User: The target is an SCP-2 sterol transfer family protein from Nannocystis: MNVQRFFNEDLPAALRRNPTGAAEIGGTYQFRISGPGGGEWWVEVTRTKTGVWQGYWPGAQCELAIDSADFKSLVTGDPDMADALATTGRLVVMGSKSLVARVGMLSQL

The starting binder is a nanobody: QLQLVESGGGLVQAGGSMRLSCAASRNIADLIVGWHRQAPGKQRELVAKIYGTDTDYADSVKGRFTISRDNTKNTVYLQMNSLKVEDTAVYYCAAADDATGLLYWGQGTQVTVSS

The two are predicted to dock like this:
């Protein structure tokens, strides 16, 4: 999995193909990915708007800070990966922790 | 690309009103546009955002601030009523641009509320 390709190509395309499925996942997310190939992205998957934008906006329902290698593990791993990463300080979550579990669902669209 | 220019800031007494404008360099009908603010020593925070007719507000400003837009002028407004000293901040306009896949920020306008 390539972080830049995921946010700049794969996820935007998936949102265009399946906006209803995206809206059922729901939420607004700010990703702050450190390390090689990292960056910052705002993801909106609400009933009124779906999209992915490069940059940083405060005020997402869920903000995640994580390095690129751990992000790959988070989105490809089992449901317990988020708790494991958070417990060791490798994933920092601000806002809704329940939306963290939905990050894997975004990757499966 | 997309340019955002804020105006309307300045000095106002507590209890007063002020209207901020955010002029965009092109059509904004399909963009999410928001107002954010940053008080001295604090993190930048979302104040309000608008997409189409859908609006969202920070709890601290609900009932006092109104975001609106005029698509014929490519302009988004923030009407601020019942201003408090804690509303003192630099106010920034921001937009999520589908054409570029980027978030854009204006340069900010200072709002100072004196008691």
């Amino acid at each position: 999995m390539n972080v830049q390709r995921f946010f700049n190509e794969d996820l935007p395309a998936a949102l265009r193909r399946n906006p209803t499925g995206a809206a059922e996942i729901g939420g607004t997310y700010q990703f702050r990915i450190s390390g090689p190939g990292g960056g910052e992205w705002w993801v909106e998957v609400t009933r009124t708007k779906t999209g992915v934008w490069q940059g940083y906006w405060p005020g997402a329902q869920c903000e995640l800070a994580i390095d690129s290698a751990d992000f790959k593990s988070l989105v490809t791993g089992d449901p317990d990966m988020a708790d494991a990463l958070a417990t060791t300080g490798r994933l920092v979550v601000m806002g809704s922790k329940s939306l963290v579990a939905r990050v894997g669902m975004l990757s499966q669209l | 690309q997309l340019q955002l220019v804020e105006s309307g800031g300045g000095l106002v007494q507590a209890g007063g009103s002020m209207r901020l404008s955010c002029a965009a360099s092109r059509n904004i009908a399909d963009l999410i546009v928001g107002w954010h603010r940053q008080a001295p020593g604090k993190q930048r925070e979302l104040v309000a955002k608008i997409y189409g007719t859908d609006t969202d507000y920070a709890d601290s400003v609900k009932g006092r601030f109104t975001i609106s837009r005029d698509n014929t002028k490519n302009t988004v407004y923030l009407q601020m009523n019942s201003l408090k000293v804690e509303d003192t901040a630099v106010y920034y306009c921001a937009a999520a641009d589908d054409a570029t896949g980027l978030l854009y920020w204006g340069q900010g306008t200072q709002v100072t509320v004196s008691s």

Where does it sit?

Reply: It covers strands and loops around target W53 and W57, mainly through CDR3, while CDR2 meets target E44, T48 and K49. Numbering is sequential along each chain, not by an antibody scheme. All structures and outcomes here are computed, and none is confirmed by experiment.

User: What does G101Y in CDR3 do?

Reply: Predicted binding is essentially unchanged, so the parent stays. Tyrosine keeps glycine's backbone hydrogen bond with target Q54, and binder D97 gains one to target W53, without evident benefit.

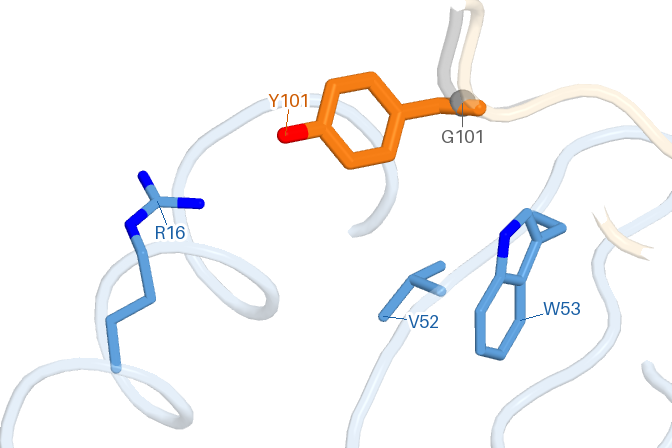
G101Y, with the old side chain gray, the new one orange, and target R16, V52 and W53 blue. Throughout, dashed lines are the polar contacts of just the one model drawn; the text follows the consensus of the predictions, so the two can differ.

User: And Y51A in CDR2?

Reply: Predicted affinity increases, and this candidate becomes the parent. Tyrosine lies against target T48 and K49, whereas alanine makes a backbone hydrogen bond to T48. Binder K49 and L103 also reach target W42, and binder L46 meets target G59. Removing the ring may let the surfaces settle closer.

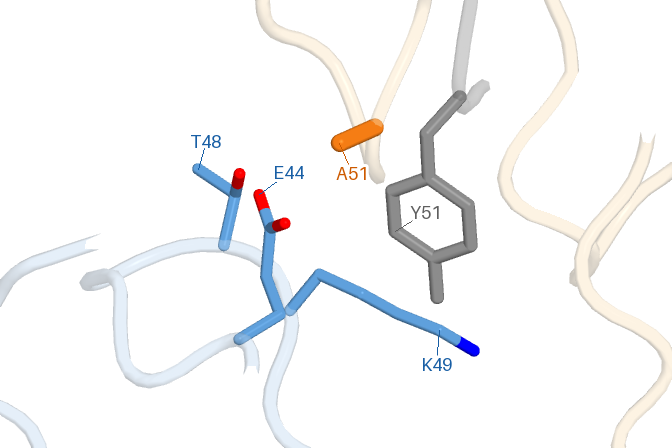
Y51A beside target E44, T48 and K49.

User: What about A51L at the same position?

Reply: It is a poorer predicted binder, so alanine stays. Leucine trades the hydrogen bond for tyrosine-like contacts with target T48 and K49, and both contacts with target W42 disappear. Bulk here, aromatic or aliphatic, seems to hinder the wider fit.

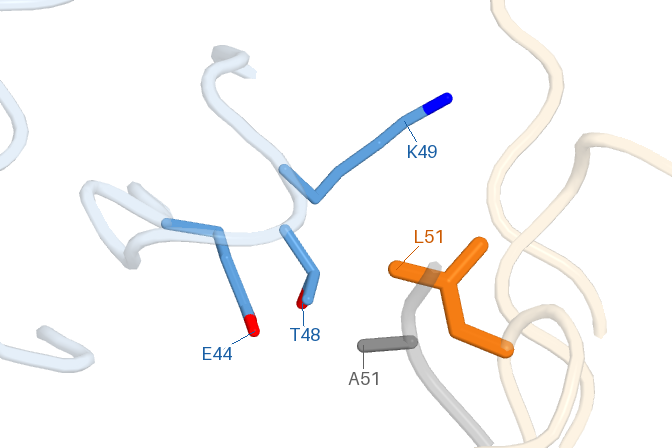
A51L with target E44, T48 and K49.

User: How does A96N in CDR3 fare?

Reply: The calculation strongly disfavors it. The parent's alanine nestles against target W53 and W57, but this candidate cannot be placed reliably. A larger, polar side chain probably fits badly against those two rings.

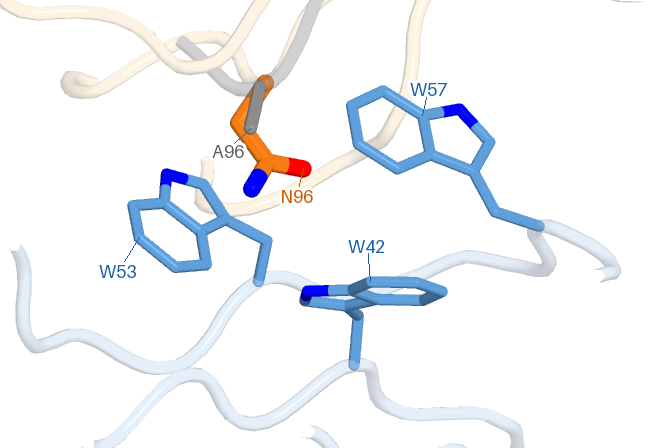
A96N laid onto the parent's pose, with target W42, W53 and W57.

User: What does G101Y do on the parent carrying Y51A?

Reply: Predicted binding is stronger, and the mutation is carried forward. The backbone bond with target Q54 persists. Binder T53 and D97 gain backbone hydrogen bonds to target T48 and W53, respectively, while binder D54 loses its packing against T48. Since the same mutation is neutral on the starting design, its value appears to depend on the fit that Y51A allows.

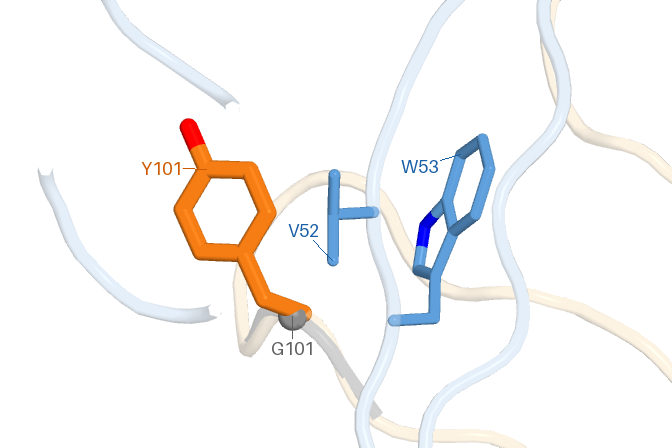
G101Y near target V52 and W53.

User: And L103A in CDR3?

Reply: Predicted affinity decreases sharply, so leucine stays. It spans target W42, W53, G55, Y56 and W57 while its backbone pairs with target Q54. With alanine, no dependable arrangement emerges, plausibly because a methyl group cannot cover this largely aromatic patch.

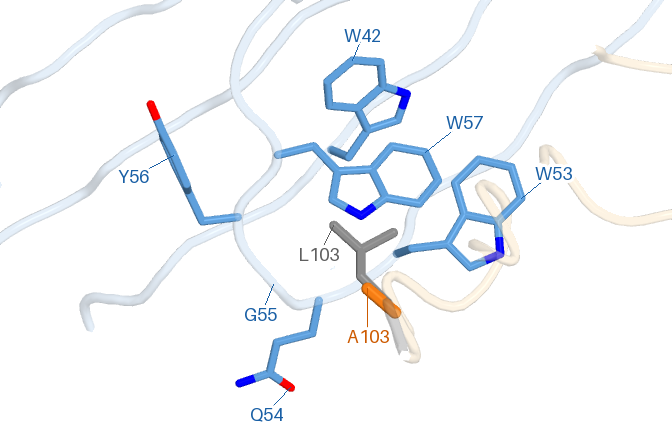
L103A overlaid on the parent's pose, with target W42 and W53 through W57.

User: What happens with I32V in CDR1?

Reply: Predicted binding is weaker, and the parent is kept. Isoleucine touches target E44, K49, W53 and W57. Valine, one carbon smaller, keeps all but E44, suggesting that the extra reach matters.

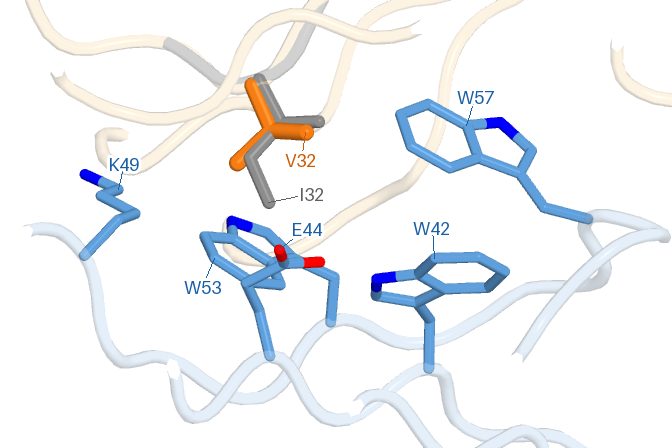
I32V among target W42, E44, K49, W53 and W57.

User: How about L102F in CDR3?

Reply: This is a much poorer predicted binder and is dropped. Leucine rests against target Q54, while the candidate's placement is too uncertain to assign contacts. The rigid ring may be hard to accommodate there.

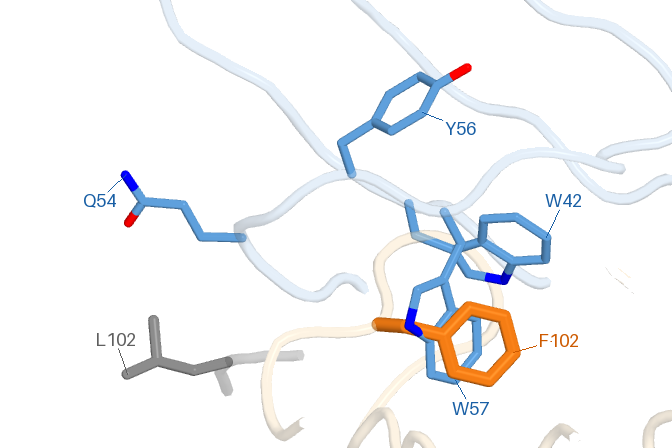
L102F laid onto the parent's pose, with target W42, Q54, Y56 and W57.

User: What does A95H in CDR3 do?

Reply: The calculation has no real preference, so the parent stands. Alanine and histidine both only graze target W57.

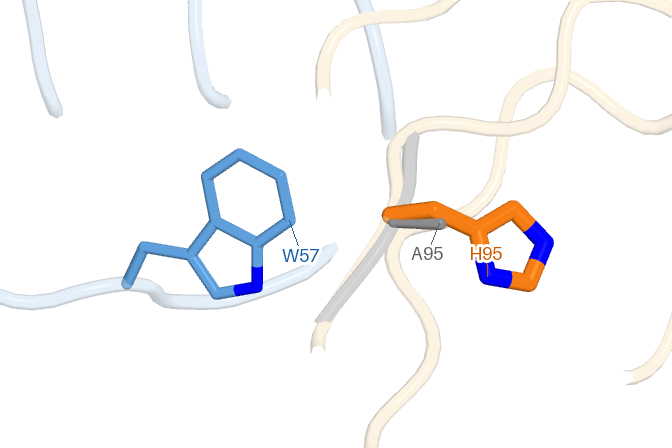
A95H beside target W57.

User: And L103Y?

Reply: Predicted binding is far weaker. Leucine's broad contact around target W53 and W57 gives way to an unreliable placement. With alanine also disfavored, this position seems to need a nonpolar side chain of about leucine's size and shape.

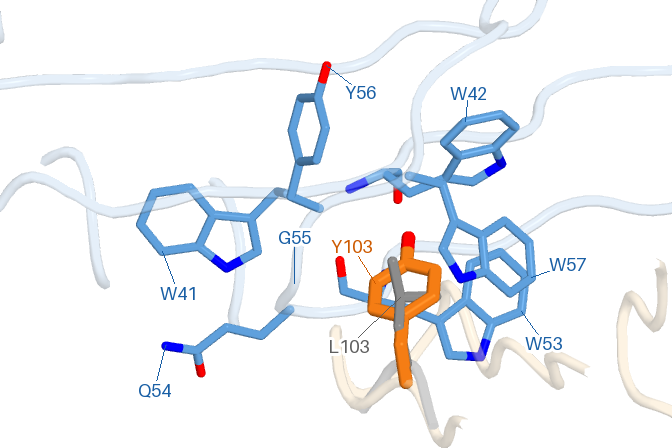
L103Y overlaid on the parent's pose, with target W41, W42 and W53 through W57.

User: What about T53S in CDR2?

Reply: Predicted affinity holds about level, and threonine stays. Serine keeps the backbone hydrogen bond to target T48 and adds some packing there, so threonine's methyl group appears dispensable.

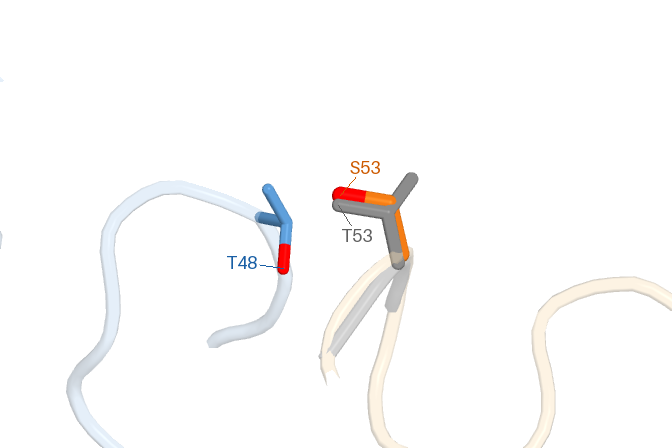
T53S next to target T48.

User: How does D97E in CDR3 compare?

Reply: It is heavily disfavored by the calculation. Glutamate preserves both the charge and the backbone hydrogen bond to target W53, but binder L103 loses contact with target W42. The longer side chain may shift the loop, though the contacts hardly explain so large an effect.

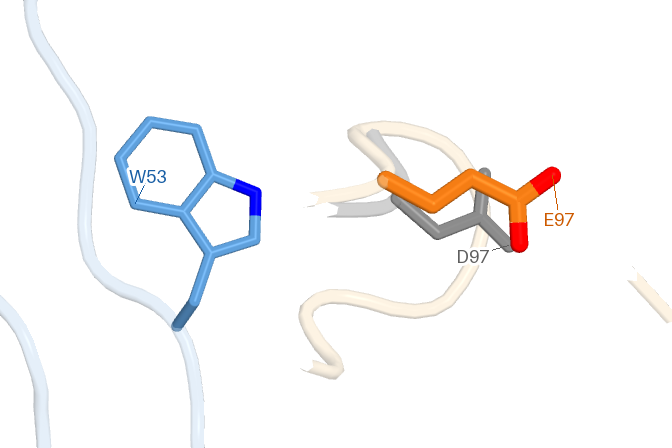
D97E with target W53.

User: And L31F in CDR1?

Reply: Predicted binding is much the same, and the mutation is not kept. Either side chain merely brushes target K49, consistent with a peripheral position.

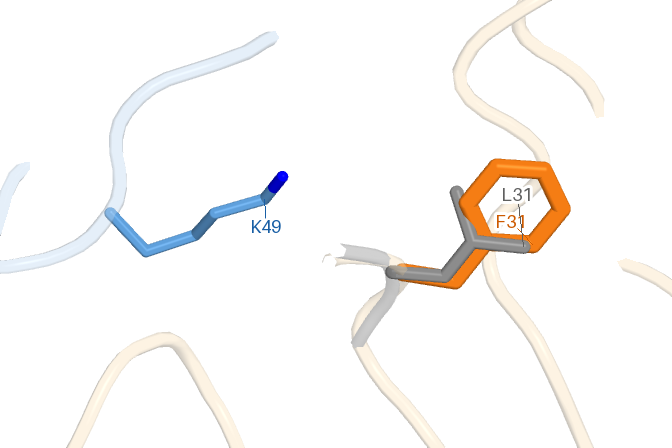
L31F near target K49.

User: What happens with D97Y?

Reply: Predicted affinity decreases greatly, so aspartate stays. The parent has a backbone bond from here to target W53, but the candidate has no trustworthy placement. Both larger replacements fare badly, which suggests that the short aspartate supports the loop's shape.

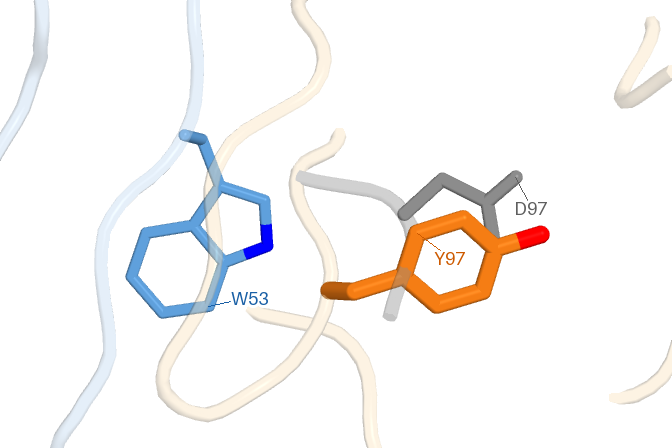
D97Y laid onto the parent's pose, with target W53.

User: How about A95W?

Reply: This candidate is a better predicted binder and becomes the parent. Tryptophan, like alanine and histidine, has only marginal contact with target W57, so the contacts do not explain the gain.

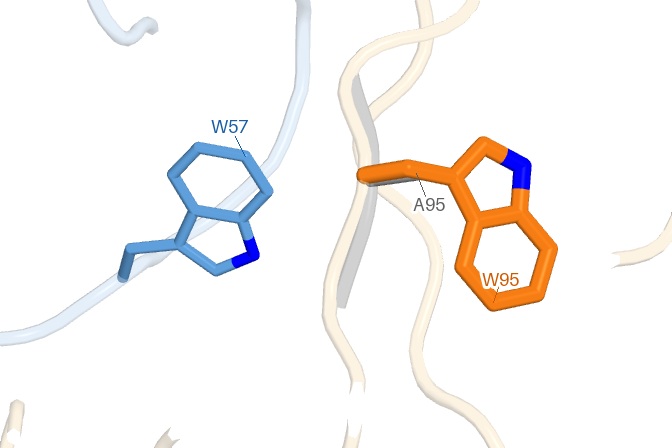
A95W beside target W57.

User: And D54Q in CDR2?

Reply: Predicted affinity scarcely moves, leaving the parent in place. Aspartate's hydrogen bond to target T48 is exchanged for glutamine's packing against target T46, perhaps an even trade.

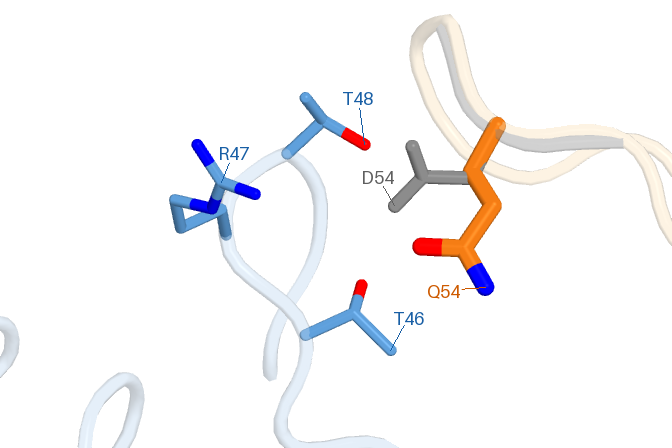
D54Q with target T46, R47 and T48.

User: Which design is best overall?

Reply: The one carrying Y51A, A95W and G101Y, whose predicted binding is far stronger than the starting design's and whose interface is modelled with confidence: QLQLVESGGGLVQAGGSMRLSCAASRNIADLIVGWHRQAPGKQRELVAKIAGTDTDYADSVKGRFTISRDNTKNTVYLQMNSLKVEDTAVYYCAWADDATYLLYWGQGTQVTVSS

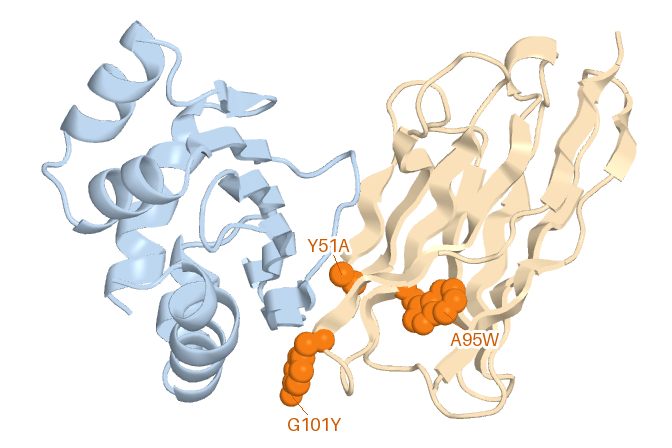
The final complex, with the target pale blue, the binder pale orange, and the side chains changed by Y51A, A95W and G101Y as orange spheres.

User: What does this target want from a binder?

Reply: The predictions favor closely fitted nonpolar side chains against target W53 and W57: leucine at binder position 103, a small alanine at 96 and isoleucine at 32. Binder framework residues H36 and W105 add cover over target W57 and P58. Binder Y101 and L103 pair their backbones with target Q54, with binder L102 alongside. Salt bridges join binder K49 to target E44 and binder D98 to target K49, although no mutation tests these or the framework contacts.

On the binder, the calculation also prefers alanine at 51, tyrosine at 101 once that alanine is present, and tryptophan at 95 for unclear reasons. Positions 31, 53 and 54 tolerate the mutations tried. The predictions argue against adding bulk at 51, 96, 97 or 102, shortening I32, or exchanging L103 for something much smaller or larger.